Target, a DUF4286 family protein from Phycisphaerales: MSAQGPISLTVSPVAYTVIAETANSDSARAFSDWLLNGHIADVIRAGALSGSLVRIDTGDSQIYRFEVRYMFASDAAFRAYEAGPAASLRAEGIALFGPDSEHHVHFERTLGTVLNDSVRG

Starting minibinder, 68 residues: MKLFEYIKDVRYAFFRKAKDKKGREKLYVNGTLRNGRIAAVIFDLETDEYETVKVKSKAEFFEAIKAQ

The predicted pose of the binder on its target:
Amino acid sequence: MSAQGPISLTVSPVAYTVIAETANSDSARAFSDWLLNGHIADVIRAGALSGSLVRIDTGDSQIYRFEVRYMFASDAAFRAYEAGPAASLRAEGIALFGPDSEHHVHFERTLGTVLNDSVRG
Amino acid sequence: MKLFEYIKDVRYAFFRKAKDKKGREKLYVNGTLRNGRIAAVIFDLETDEYETVKVKSKAEFFEAIKAQ
């Protein structure tokens, strides 16, 4: 790691990102509708500072890929979310969009520390 | 009106928590539709009430929120 440190040395925000993909247009609509109609707001109510939904261009019109990114104020804030409300919110998503569901969507998740937070509130 | 009925062809949507002038927590939601139009909603996180805001750009939306 280089000697380049972040401007803020006390607490860094955390980005929790979900990449979701399906080749089924009805499943993509159900998934994005679910996110927009409550789930993102629920995660924010549960501790996130913000949430975004982006449809990722794949170059293939038959592939629907989304990025959902939640910002948390700190690693501690994210751990509190994971230790409390995350389980029920995740269970809802698995029931609606998991492997045995009508609208199966494939998910990948990442967690990252923000290296530059000078433009964040 | 449900949020999804307002933003049906969303390519991008952004949800940000902030307080209004009276200290009430609001969820500010905006998105860019596939046809280029801006869709914006202000959602009250405690009451689940919301209103829609017609704006020409994301910048106009944020300025309107500041003027509250």

The target site combined a helical surface, running from Arg29 to Arg45, with a strand from Leu49 to Arg55. All structures and binding outcomes here came from computation, and none was measured. The model could not place the starting binder on the target with confidence.

Step 1, R11Y, left the predicted chance of binding essentially unchanged. With either arginine or tyrosine at this position in its first strand, the binder had no reliable placement, so there were no contacts to compare. Arg11 stayed.

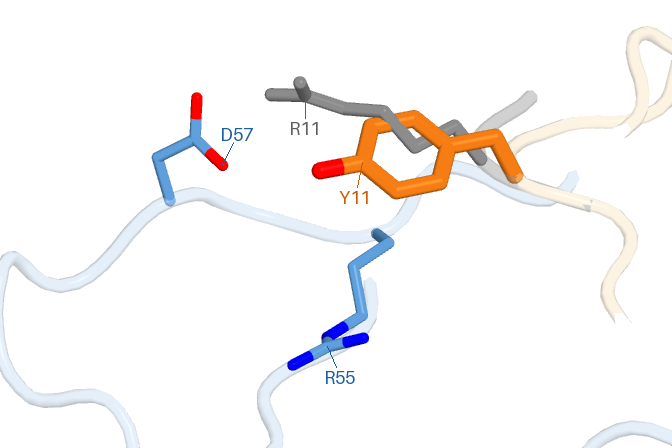
R11Y near target Arg55 and Asp57, with the old side chain in gray, the new one in orange and target residues in blue. In every panel, a dashed line is a polar contact in that particular model; only those that persist from model to model count as bonds in the text.

In step 2, I7A was computed to be favorable. The binder now took up a defined position, with Ala7, in its N-terminal loop, resting against target Asp33. A small side chain probably let the loop approach the helix more closely. This became the best design so far.

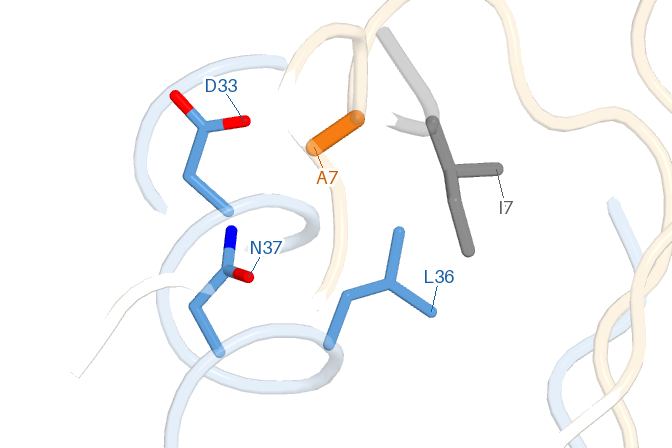
I7A with target Asp33, Leu36 and Asn37.

Step 3, F4T+F15I, made the binder far less likely to bind, by the model. Binder Phe4 had leaned on target Leu36 and made a backbone hydrogen bond to Asn37. Phe15, in the first strand, had covered target Leu36, Ile40 and Ile44 while pairing its backbone with Gly51. The variant had no dependable pose and was dropped. Losing two rings from this hydrophobic patch was a plausible cause, though their shares could not be separated.

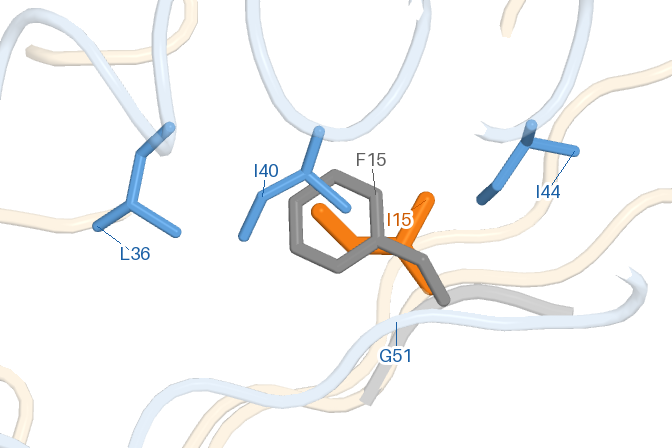
F15I with target Leu36, Ile40, Ile44 and Gly51.

A7H+F15K, in step 4, was computed to be strongly unfavorable. Again the model could not settle on a pose. Histidine may have crowded the place where Ala7 met target Asp33, and lysine offered a charge to the hydrophobic patch that Phe15 had covered. Either could have been responsible, and neither was kept.

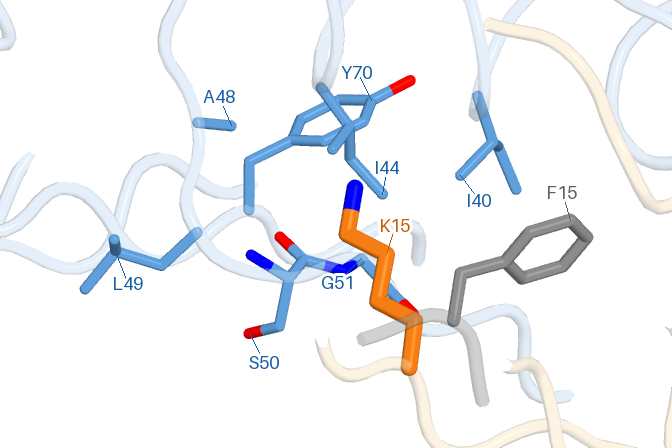
F15K, laid onto the earlier design's pose, with target Ile40, Ile44, Ala48, Leu49, Ser50, Gly51 and Tyr70.

With K8E+R11L in step 5, the model found binding much more likely. Binder Lys8 had only grazed target Arg29 and Asp33, whereas Glu8 lay against Arg29. Leu11 kept the backbone hydrogen bond with target Arg55 and gave up Arg11's salt bridge to Asp57. Elsewhere, binder Lys2 gained a salt bridge to target Asp33. Removing positive charge near two target arginines may have helped, but neither replacement was tested alone. Both were carried forward.

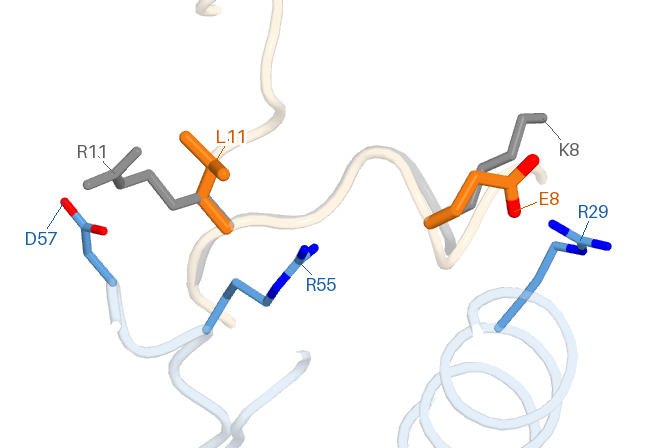
K8E+R11L with target Arg29, Arg55 and Asp57.

Step 6 tried K17R, which was computed to be about neutral. Like lysine, arginine at this first-strand position lay on target Ile44 and paired its backbone with Leu49. It added a hydrogen bond to the backbone of Ile44, to no evident benefit, and was not adopted at this step.

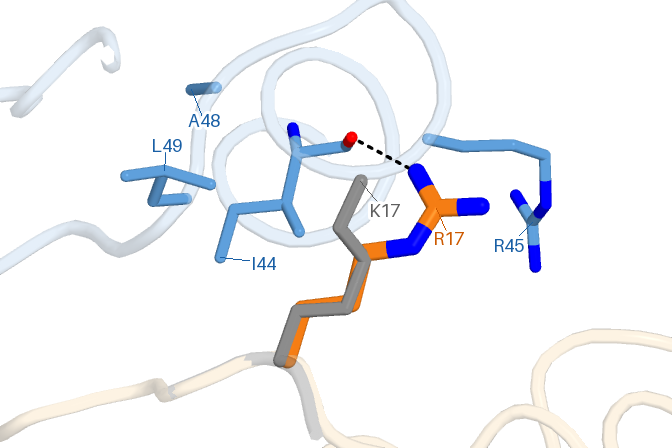
K17R with target Ile44, Arg45, Ala48 and Leu49.

Step 7, L11D, was computed to be highly unfavorable. The backbone hydrogen bond with target Arg55 survived, so the contacts alone did not explain the loss. Aspartate is a poor strand former and would bring negative charge near target Asp57, problems that arginine, tyrosine and leucine do not share. Leu11 was retained.

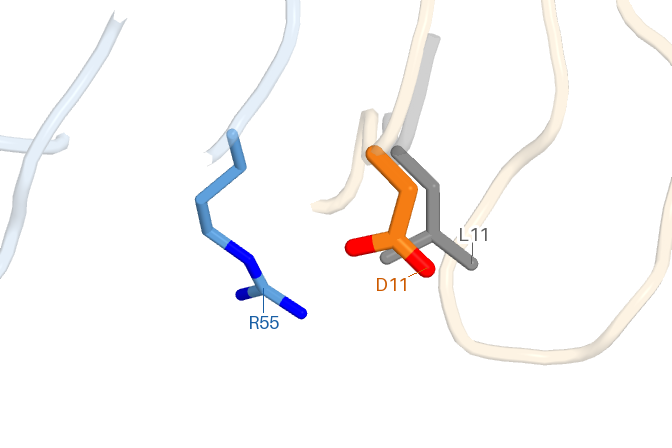
L11D with target Arg55.

F14N in step 8 made binding more likely, by the model. Binder Phe14, in the first strand, had pressed on target Ser50 and Ser52, while Asn14 only brushed Gly51 and Ser52. That small, polar surface perhaps suited a compact polar neighbor better than a large ring. The variant became the best design so far.

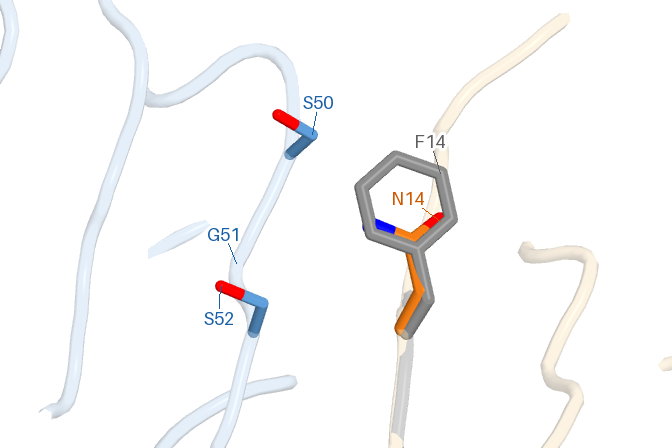
F14N with target Ser50, Gly51 and Ser52.

Step 9 combined M1I+A7P+L45E and was computed to be unfavorable. All three lay in binder loops. Ile1 made less contact with target Asn37 than methionine had. Pro7 still sat against target Ser32 and Asp33, but lost Ala7's backbone hydrogen bond to Arg55. At position 45, a backbone hydrogen bond to target Arg45 gave way to a salt bridge, while binder Asp48 lost its own bridge to that arginine. No single replacement could be blamed, and the set was discarded.

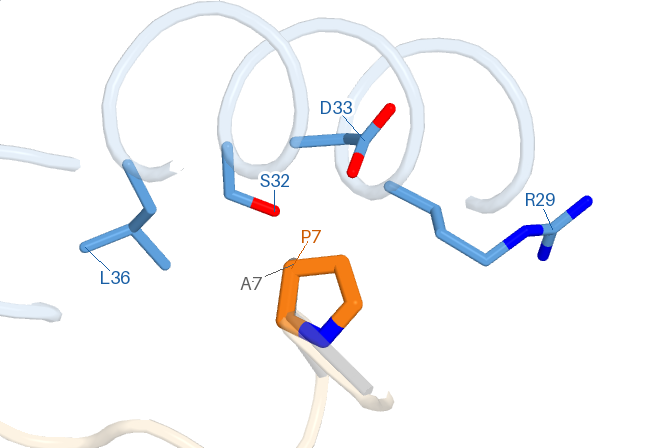
A7P with target Arg29, Ser32, Asp33 and Leu36.

After R34E in step 10, the binder was far less likely to bind, by the model. Binder Arg34, in a loop, had sat close to the like charge of target Arg55, and glutamate turned this into a salt bridge. The contacts looked better and offered no explanation for the result. Arg34 stayed.

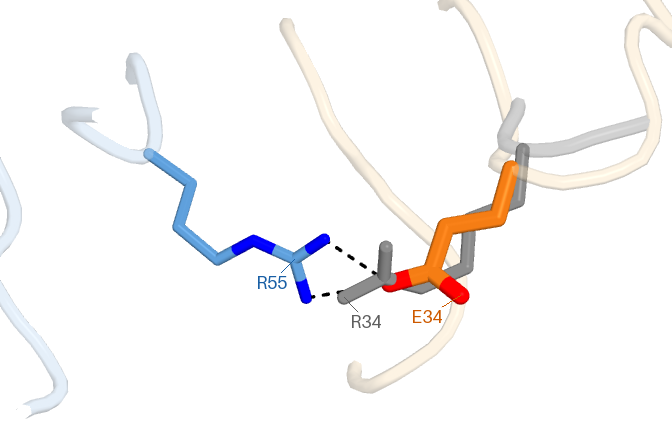
R34E with target Arg55.

Step 11, R34K, was also computed to be strongly unfavorable. Lysine kept a positive charge near target Arg55, and binder Leu45 lost its backbone hydrogen bond to target Arg45. Since both an acid and a base had fared badly here, the sign of the charge could not account for the losses. Lysine was not kept.

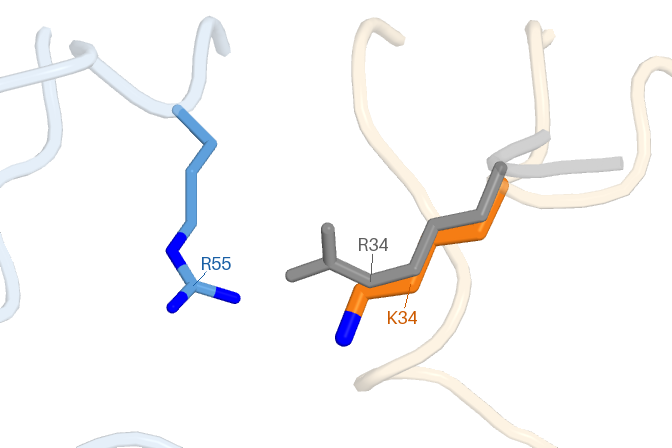
R34K with target Arg55.

The model saw little difference with R16E in step 12. In the binder's first strand, arginine and glutamate both only skimmed target Leu49 and Ser50, suggesting that this side chain mattered little to the interface. Binder Glu8 lost a salt bridge to target Arg29 without apparent cost. The best design so far was unchanged.

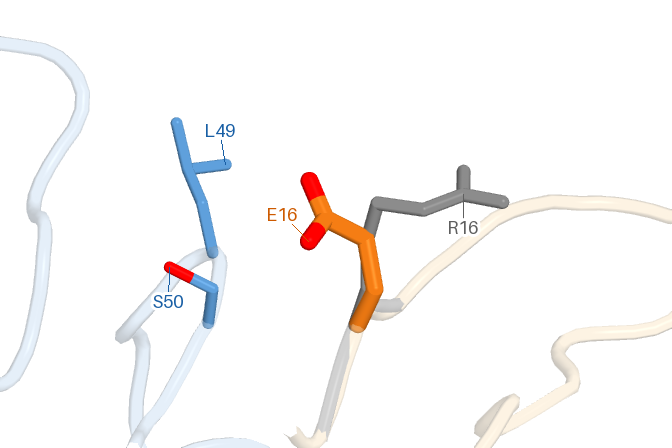
R16E with target Leu49 and Ser50.

Step 13, K17R+L33Y+F43L, was computed to be favorable. Binder Arg17 again added its hydrogen bond to the backbone of target Ile44. Position 33, in the second strand, had no consistent target contact before or after. Leu43, in the third, lightly touched target Ala41 as well as the Arg45 that phenylalanine had reached. Elsewhere, binder Ala7 gained contact with target Leu36, Glu8 made a backbone hydrogen bond to Arg55, and Leu11 settled against Arg55.

K17R alone had been neutral in an earlier design, so the gain may have come from the other two or from the combination, perhaps through a subtle reseating of the binder. All three were carried forward.

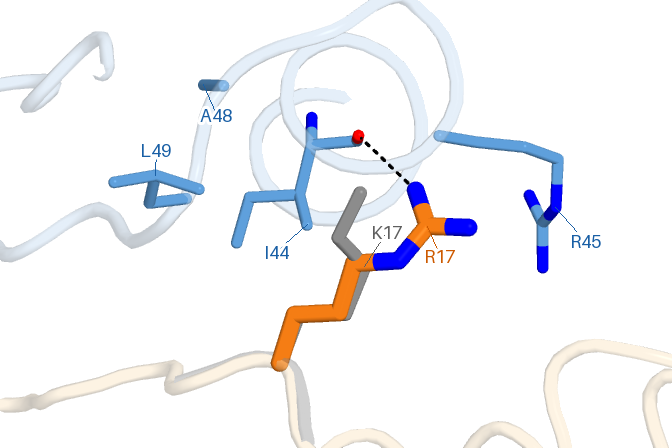
K17R with target Ile44, Arg45, Ala48 and Leu49.

A7I, in step 14, left the binder less likely to bind, by the model. Isoleucine touched the same target residues as alanine: Ser32, Asp33 and Leu36. Together with step 2, this suggested that the space against the helix was too tight for a larger, branched side chain. Ala7 stayed.

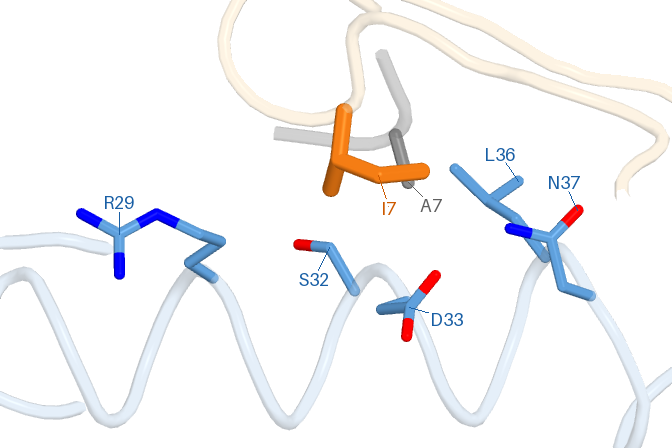
A7I with target Arg29, Ser32, Asp33, Leu36 and Asn37.

In step 15, L3M+V10I made no clear difference to the prediction. Both lay in the binder's N-terminal loop. Met3 kept the backbone hydrogen bond to target Asn37, and Ile10 rested on target Leu36 as valine had. These conservative changes seemed to be tolerated, but were not adopted.

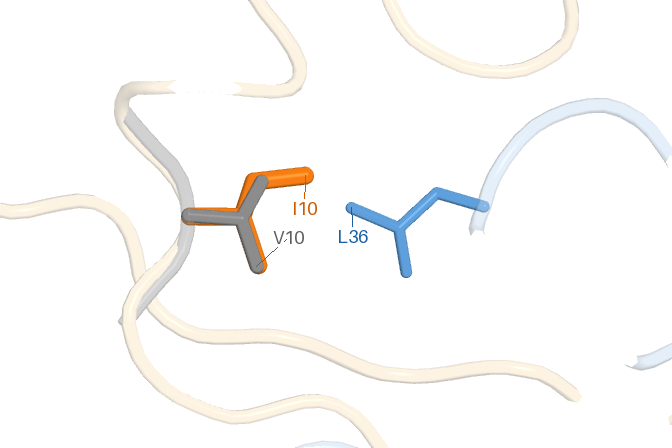
V10I with target Leu36.

Step 16, R34A, was computed to be roughly neutral. Alanine removed the like charge beside target Arg55 and made no steady contact of its own. Arginine therefore appeared dispensable, and the losses with glutamate and lysine remained unexplained. Arg34 was left in place.

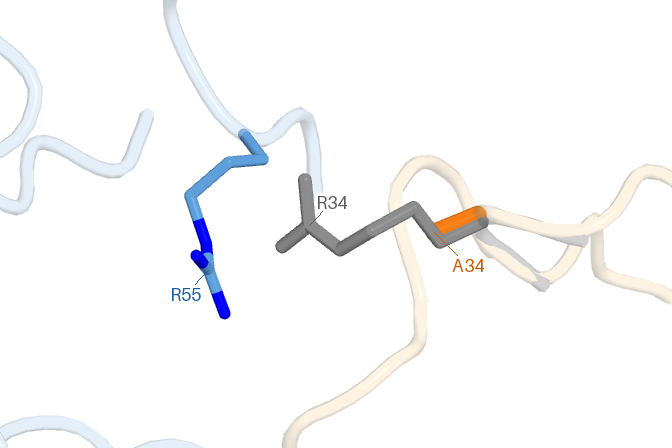
R34A with target Arg55.

The best design overall came from step 13 and carried I7A+K8E+R11L+F14N+K17R+L33Y+F43L. By the model, it was far more likely to bind than the start, and its interface was predicted with confidence.

Final sequence: MKLFEYAEDVLYANFRRAKDKKGREKLYVNGTYRNGRIAAVILDLETDEYETVKVKSKAEFFEAIKAQ

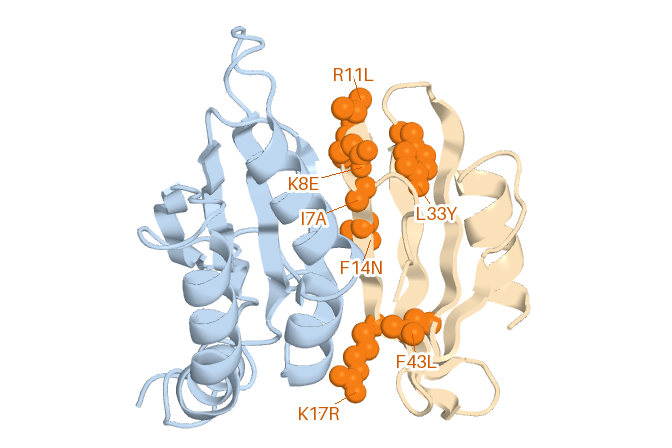
The final complex, with the target in pale blue, the binder in pale orange and side chains that differ from the start as orange spheres.

For this target, the predictions favored a binder strand running along the target's strand, with backbone hydrogen bonds from binder Leu11, Ala13, Phe15 and Arg17 to target Arg55, Leu53, Gly51 and Leu49, respectively. Beside it, binder Phe4, Val10, Phe15 and Leu27 covered the hydrophobic helical face formed by target Leu36, Ile40, Ala41 and Ile44, and binder Tyr12 lay on target Val54. Around the edges, binder Lys2, Glu8 and Asp48 met opposite charges at target Asp33, Arg29 and Arg45.

The preferred binder side chains were a small alanine at 7, a polar asparagine at 14, and glutamate at 8 together with leucine at 11. Phenylalanine at 4 and 15 seemed worth preserving, although both were only replaced alongside other changes. The predictions argued against isoleucine at 7, aspartate at 11, and glutamate or lysine at 34, and an added salt bridge was not by itself a sign of better predicted binding.